Interviewer: The target is a (2Fe-2S) ferredoxin domain-containing protein.

Target sequence: MITVSVCVGSSCHIKGAPQVIEKLQQLIVDYDLWSQVELKGVFCMERCTEGVTIAIDGEVFSAVDARAAEELFRTGVLVPLGLGGSGDDELV

Starting minibinder: GPSRLEAFVFYFQINFKAFHRYAKKKFGDKIDDEMFKEHGERMEAALRKGTEAMRKAAEEFAEKLEKYGPEFREKFMRFINNVIEAAQ

Predicted structure:
């Protein structure tokens, strides 16, 4: 089980948390990872003032937008689950 | 910006939409879309009233999910517990 946490406070909402959450959920559904990945909201991650904050298994990332969230999902979720290699193959 | 409550309602809406989409991917036409919509609206309204109301509404929906198996029901309840914890 990989846990992905997203800041859900009012400040993070304004800074784009809804778009980040929507992207992460889209990826979880598209890769059929509901049993392997848990997306949860966290009210305070102590970095809310610097943009949207997420954590993947405790490693914290700041200033995340939807594009960054997709890349972090690949490196932090897909690769550890053995699914990340197809990203490079997609370039062909 | 949005109030704290409105941010949590939006968090619920996005995640419930994803849960519904996952359910349709997993179970196809066996998913009753109207039931999901009805209970989604009831849980949203309950969230505006308080976390106890939300938990009760969620448990009612969870009973409707039992026909899809205990793992699916449990995943839903984990999502709801996170919403309630975040709202507190």
């Amino acid at each position: 089980m990989i846990t992905v946490s997203v800041c859900v406070g009012s400040s993070c909402h304004i800074k784009g948390a809804p778009q980040v959450i929507e992207k992460l959920q889209q990826l979880i559904v598209d890769y059929d990872l509901w049993s392997q990945v848990e997306l949860k909201g966290v009210f305070c991650m102590e970095r809310c003032t610097e943009g949207v904050t997420i954590a993947i298994d405790g490693e914290v990332f700041s200033a995340v937008d939807a594009r960054a969230a997709e890349e972090l999902f690949r490196t932090g979720v897909l690769v550890p689950l053995g699914l990340g290699g197809s990203g490079d193959d997609e370039l062909v | 910006g949005p109030s704290r409550l409105e941010a949590f309602v939006f968090y619920f809406q996005i995640n419930f939409k994803a849960f519904h989409r996952y359910a349709k991917k997993k179970f196809g036409d066996k998913i009753d879309d109207e039931m999901f919509k009805e209970h989604g609206e009831r849980m949203e309204a309950a969230l505006r009233k308080g976390t106890e109301a939300m938990r009760k509404a969620a448990e009612e929906f969870a009973e409707k999910l039992e026909k899809y198996g205990p793992e699916f029901r449990e995943k839903f309840m984990r999502f709801i517990n996170n919403v309630i914890e975040a709202a507190q």

Designer: The structures and binding changes here are a computational model's predictions, not observations.

Interviewer: The first candidate is A7M+E71K. Binder A7 rests against target H13, and binder E71 hydrogen-bonds to target S35. Is it affinity-enhancing, affinity-reducing or affinity-neutral?

Designer: Affinity-reducing, by prediction. M7 reaches target G9, S10, H13 and F43, but K71 finds no steady partner, and binder P2 and R4 lose their backbone hydrogen bonds to target S10. Those losses may outweigh the added packing.

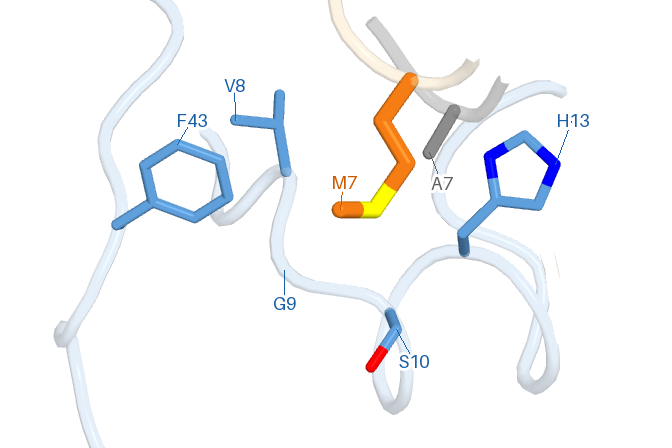
A7M near target S10, H13 and F43, with the old side chain gray, the new one orange and target residues blue. These views use one predicted model apiece and draw its polar contacts as dashes; the text goes by what most predictions agree on, which may be fewer bonds.

Interviewer: A7I+K75R changes that alanine again, along with binder K75, which lies against target W34 and hydrogen-bonds to its backbone. Does recognition improve?

Designer: No, predicted recognition is about the same, so the starting design stays. R75 keeps the lysine's contacts. I7 touches target S10 and H13, perhaps offsetting the backbone bonds to S10, which disappear again.

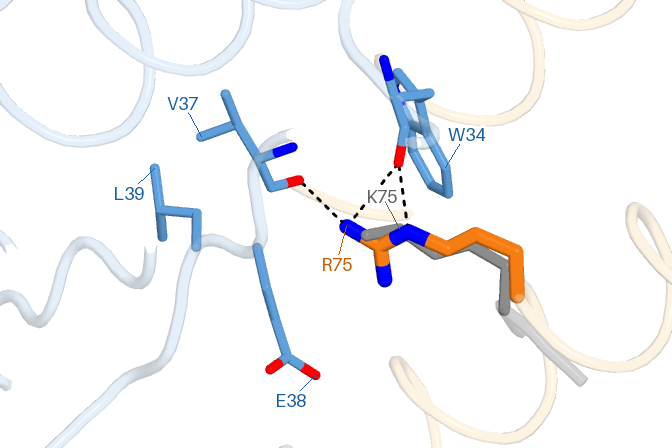
K75R beside target W34, V37, E38 and L39.

Interviewer: Binder Y11 sits against target V8, I21 and G41, hydrogen-bonding to the G41 backbone, while binder K17 grazes target E22. Would Y11L+K17R bind more weakly or more strongly?

Designer: More weakly, the model predicts. It cannot place this binder confidently, so contacts offer no explanation.

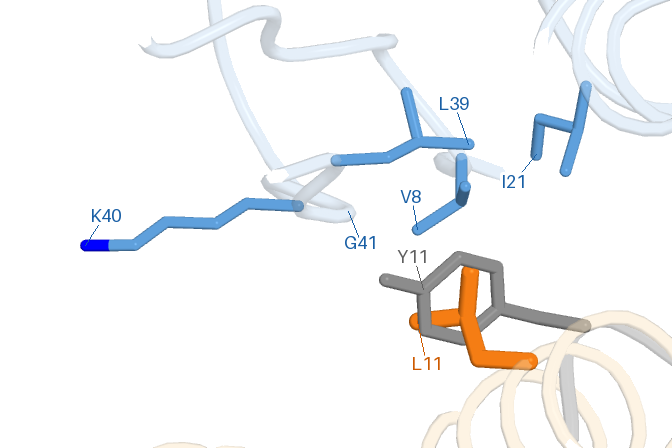
Y11L with target V8, I21 and G41.

Interviewer: Binder P2 touches target H13 and I14 and makes a backbone hydrogen bond to S10. Binder N82 meets target K40 and bonds to the G41 backbone. Does P2T+N82Y improve or worsen binding?

Designer: It is predicted to worsen it. Again no reliable bound arrangement emerges, leaving the cause open.

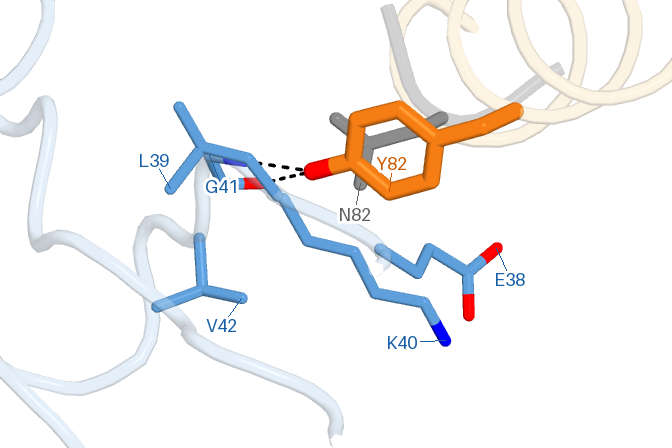
N82Y with target E38, K40 and G41.

Interviewer: Y11F+A86L removes the tyrosine's hydroxyl and enlarges binder A86, which only brushes target V8, G41 and F43. How would you categorise it?

Designer: As affinity-enhancing in the model, and it becomes the best design so far. F11 keeps the ring's packing without the hydrogen bond, while L86 settles against target V8, G41, V42 and F43. Leucine plausibly covers nonpolar surface that alanine could hardly reach, though neither mutation is tested alone.

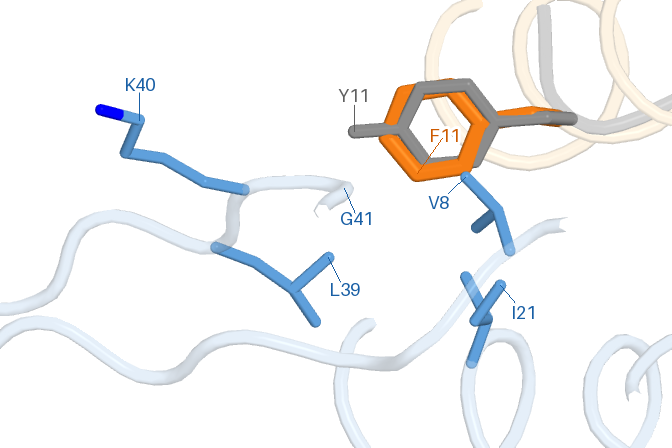
Y11F among target V8, I21, L39, K40 and G41.

Interviewer: N15V+L86Y replaces that leucine and binder N15, which hydrogen-bonds to target Q25. Does it confer improved recognition?

Designer: No, predicted recognition worsens greatly. V15 cannot make that side-chain bond, and Y86 touches target G41, V42 and F43 but not V8. Contacts shift elsewhere too, suggesting that the lost bond, the bulky ring or both alter how the binder sits.

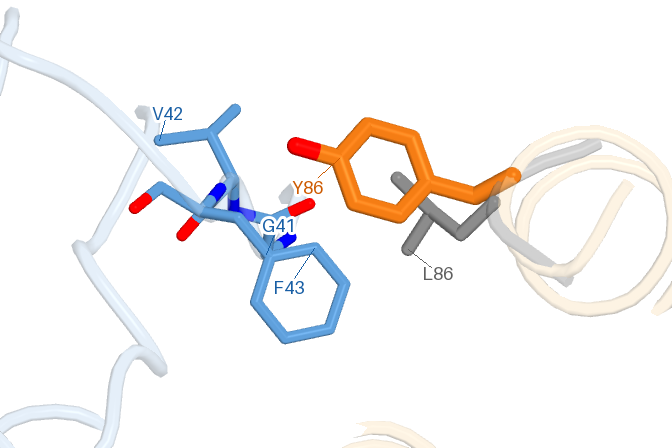
L86Y near target G41, V42 and F43, with the old binder laid onto the new pose.

Interviewer: Binder R4 lies against target F43 and bonds through its backbone to S10, while binder N82 still meets target K40 and G41. Would R4Y+N82Q bind more weakly or more strongly than the best design so far?

Designer: More weakly, by prediction. Y4 keeps target F43 but loses the S10 bond, and Q82 switches to bonding with target E38. The new contacts may be poor substitutes for the old.

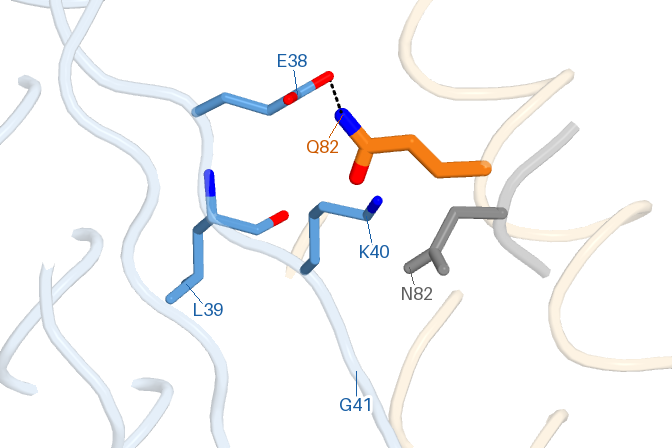
N82Q beside target E38, K40 and G41.

Interviewer: Binder F10 touches target H13 and P18, and binder R78 forms a salt bridge with target E38. Does F10M+R78E improve or worsen binding?

Designer: Neither; it looks neutral in the model and is not kept. M10 retains those contacts and adds target I21, while E78 puts a negative charge beside target E38. Either the salt bridge matters little or the effects cancel.

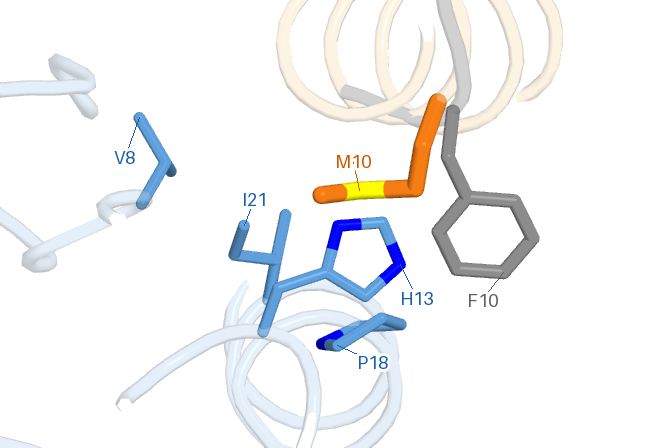
F10M with target V8, H13, P18 and I21.

Interviewer: I14T+R78E pairs the same charge reversal with a change at binder I14, which rests on target P18, I21 and E22. Which category is it?

Designer: Affinity-reducing, as computed. T14 loses target P18, and E78 again faces a like charge. Since the previous candidate tolerates R78E, the smaller, more polar threonine is the likelier cause.

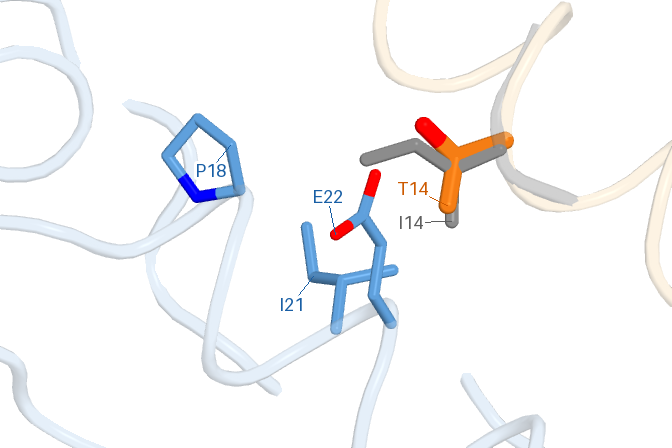
I14T beside target P18, I21 and E22.

Interviewer: Binder F19 and K75 both lean on target W34, with the lysine also bonding to its backbone. Does F19M+K75F improve recognition?

Designer: No, modelled recognition worsens. M19 makes no lasting contact, and F75 touches the tryptophan without the hydrogen bond. Together they probably loosen the hold around target W34.

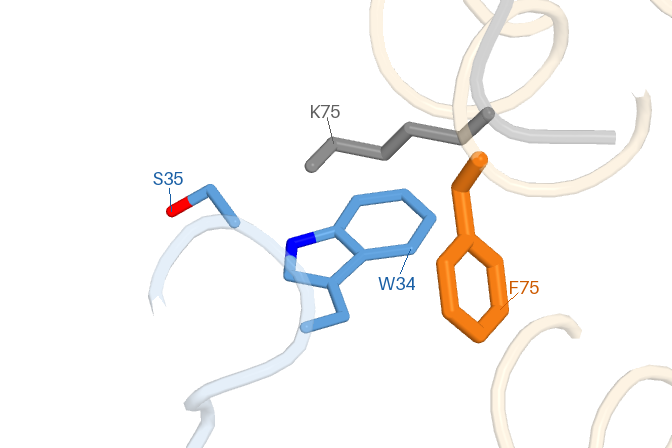
K75F near target W34 and S35.

Interviewer: Binder F8 touches target F43, and binder F11 covers target V8, I21 and G41. Would F8S+F11A bind more weakly or more strongly?

Designer: Far more weakly, the model predicts. Neither small side chain stays in contact with the target. Removing both rings probably leaves a hydrophobic surface poorly covered.

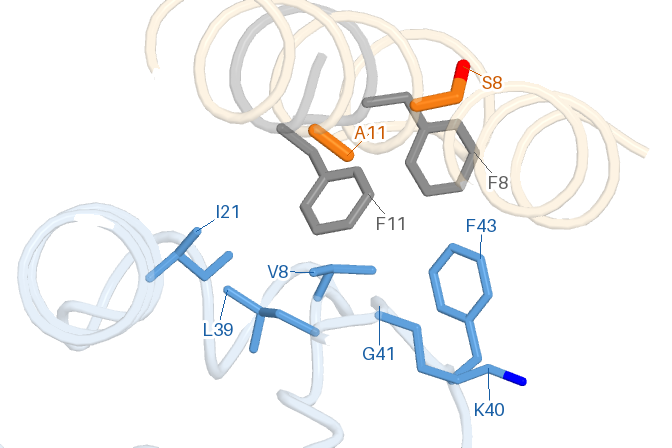
F8S+F11A with target V8, I21, G41 and F43.

Interviewer: F10D+Q13L changes binder F10, against target H13 and P18, and binder Q13, which has no steady target contact. Does it improve or worsen binding?

Designer: It improves predicted binding, and both mutations join the best design so far. D10 touches target H13 and hydrogen-bonds to it, and a carboxylate is a plausible partner for histidine. L13 still has no steady contact, but could help by favoring the helix. Their contributions cannot be separated.

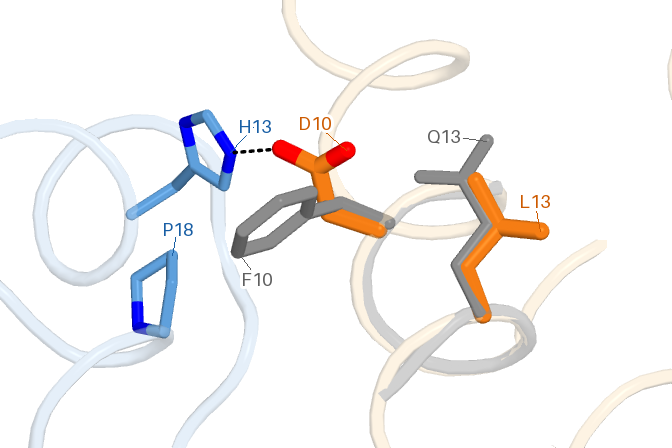
F10D+Q13L with target H13 and P18.

Interviewer: Binder F11 now touches target V8, I21, L39, K40 and G41. Binder K75 rests on target W34 and bonds to the W34 and V37 backbones. How would you categorise F11W+K75Q?

Designer: As affinity-reducing, by prediction. W11 loses target L39 and K40, while Q75 keeps its packing but neither hydrogen bond. Tryptophan may fit this strand less neatly, and the lost bonds could contribute.

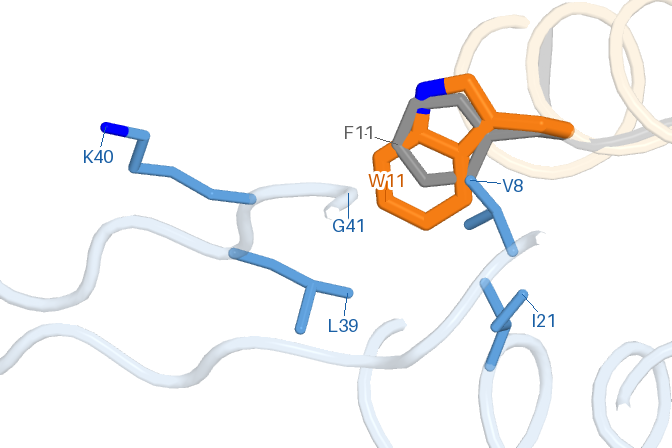
F11W among target V8, I21, L39, K40 and G41.

Interviewer: Binder R78 pairs with target E38, and binder L86 spans target V8, G41, V42 and F43. Does R78K+L86V confer improved recognition?

Designer: No, computed recognition worsens. K78 keeps the charge but not the salt bridge, and V86 reaches only target V8 and G41. Both replacements are chemically conservative, so shorter reach is a likely explanation, especially at position 86.

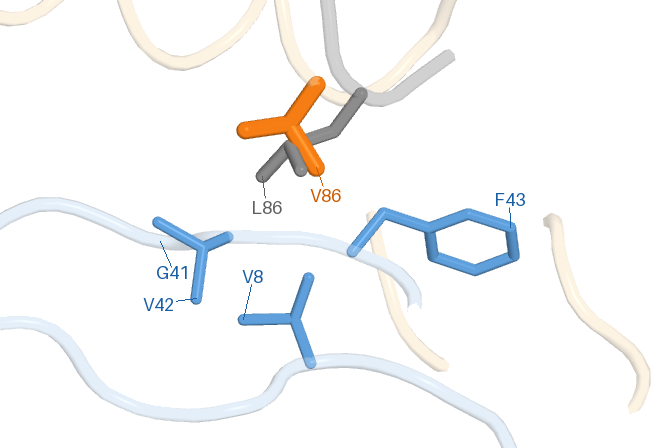
L86V beside target V8, G41, V42 and F43.

Interviewer: F11V+K75R changes the binder ring lying along target L39 to G41 and the lysine at target W34. Would it bind more weakly or more strongly?

Designer: Much more weakly, in the model. V11 retains only target V8 and I21, whereas R75 preserves the lysine's contacts. K75R also appears in an earlier neutral candidate, which points to the missing ring as the main cause.

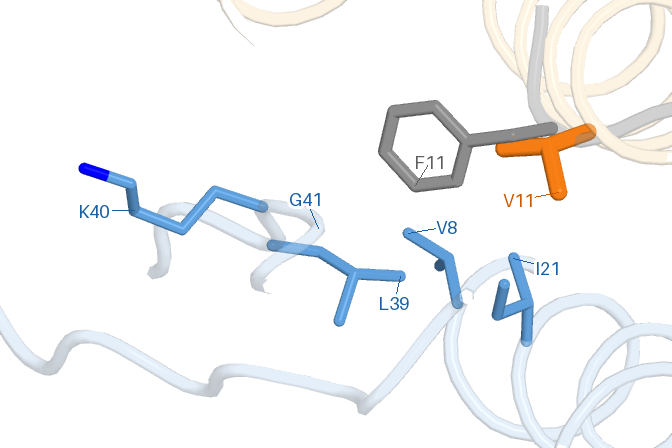
F11V with target V8, I21, L39, K40 and G41.

Interviewer: Binder F19 sits on target W34, and binder L86 on the patch around target V8 and F43. Does F19M+L86N improve or worsen binding?

Designer: It worsens predicted binding. M19 does keep contact with the tryptophan here, but N86 merely skims target G41, V42 and F43. A polar amide seems ill suited to that greasy patch.

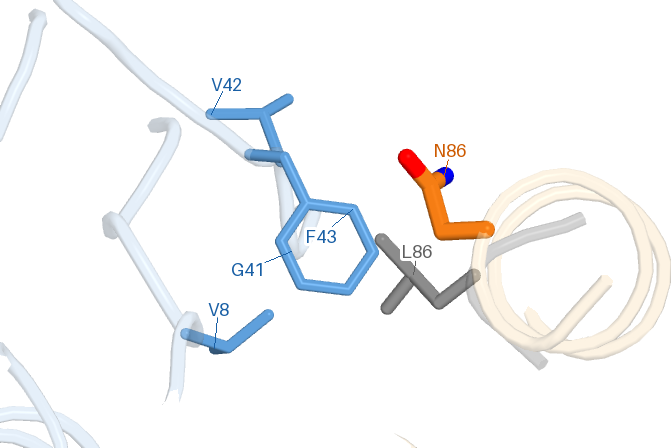
L86N near target V8, G41, V42 and F43.

Interviewer: R78P+L86E replaces the same leucine and the binder arginine that pairs with target E38. Is it enhancing, reducing or neutral?

Designer: Strongly affinity-reducing, as modelled. P78 hardly reaches target E38. E86 touches target V42 and bonds to the F43 backbone, but gives up the other packing. Binder K75 also loses its hydrogen bonds. Proline may distort the binder's fourth helix, and placing a charge against nonpolar surface is probably costly.

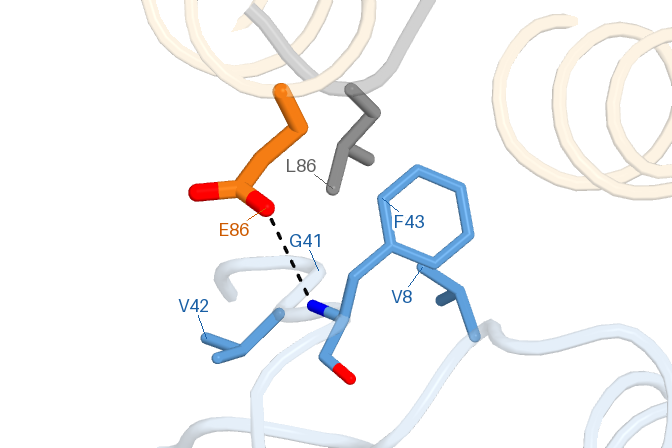
L86E with target V8, G41, V42 and F43.

Interviewer: Binder F8 rests on target F43, while binder K75 touches target W34 and bonds to the W34 and V37 backbones. Does F8V+K75D improve recognition?

Designer: Yes, predicted recognition improves, making this the best design so far. Binder V8 still touches target F43. D75 lies against target W34, makes a backbone hydrogen bond with it and adds a bond to target S35. Binder A7 gains target F43 and binder Y22 gains target V29, although other contacts go, including binder N82's bond to target G41. The pair may let the binder settle differently, but neither mutation can take sole credit.

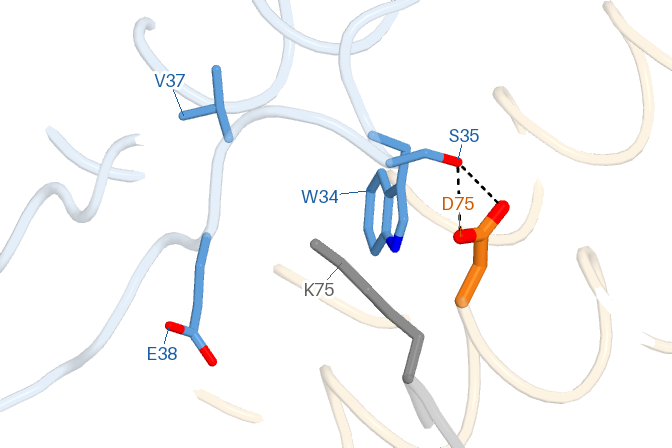
K75D beside target W34, S35, V37 and E38.

Interviewer: Binder D10 now only grazes target H13. Binder R21 touches target V29 and forms a salt bridge with D30. Does D10L+R21D improve or worsen binding?

Designer: Neither; the prediction is roughly neutral, and it is not kept. L10 picks up target P18, while D21 loses the salt bridge and scarcely meets target V29. The changes may compensate, or both positions may be tolerant.

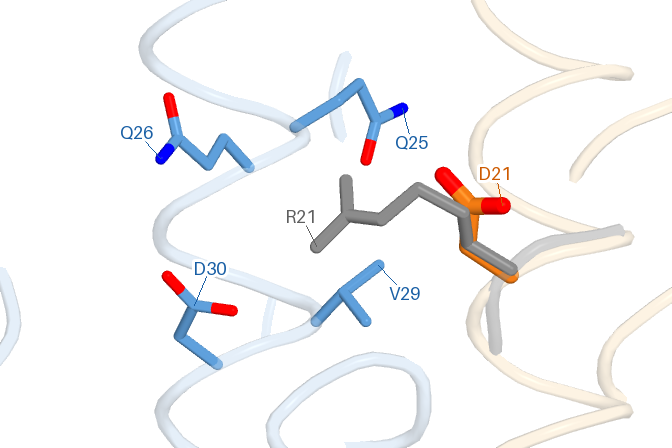
R21D near target Q25, Q26, V29 and D30.

Interviewer: Which design is best overall?

Designer: The one carrying F8V+F10D+Y11F+Q13L+K75D+A86L. Its predicted binding is far better than the starting design's, and its interface is modelled with confidence.

Final sequence: GPSRLEAVVDFFLINFKAFHRYAKKKFGDKIDDEMFKEHGERMEAALRKGTEAMRKAAEEFAEKLEKYGPEFREDFMRFINNVIELAQ

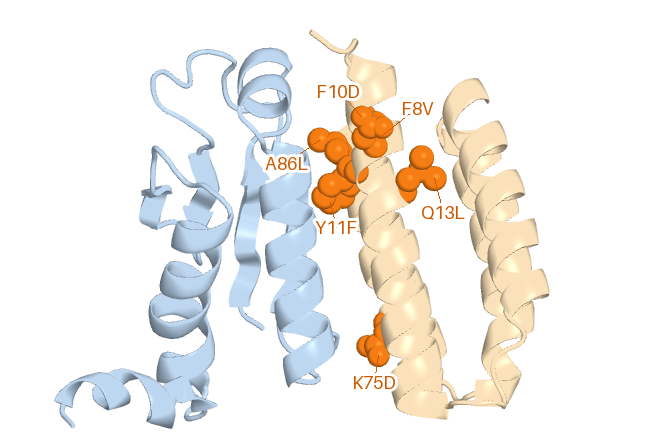
The whole final complex, with the target pale blue, the binder pale orange and side chains that differ from the start as orange spheres.

Interviewer: What does this target want from a binder?

Designer: The predictions favor well-fitted hydrophobic side chains on the binder's first and fourth helices, though paired mutations make each preference an inference. The clearest are phenylalanine at 11, against target I21 and L39 to G41, and leucine at 86, against target V8 and G41 to F43.

They also favor keeping binder I14 against target P18, I21 and E22, binder N15 bonded to target Q25, binder F19 on target W34, and binder N82 beside target E38 and K40. Valine suffices at 8 to reach target F43, in combination with aspartate at 75 beside target W34 and S35. Binder position 10 accepts varied chemistry, and the salt bridges from 21 and 78 appear less important.

The predictions argue against shrinking position 11 or enlarging it to tryptophan, against short, polar, charged or bulky aromatic residues at 86, against small polar residues at 8 and 14, and against proline within the helix at 78.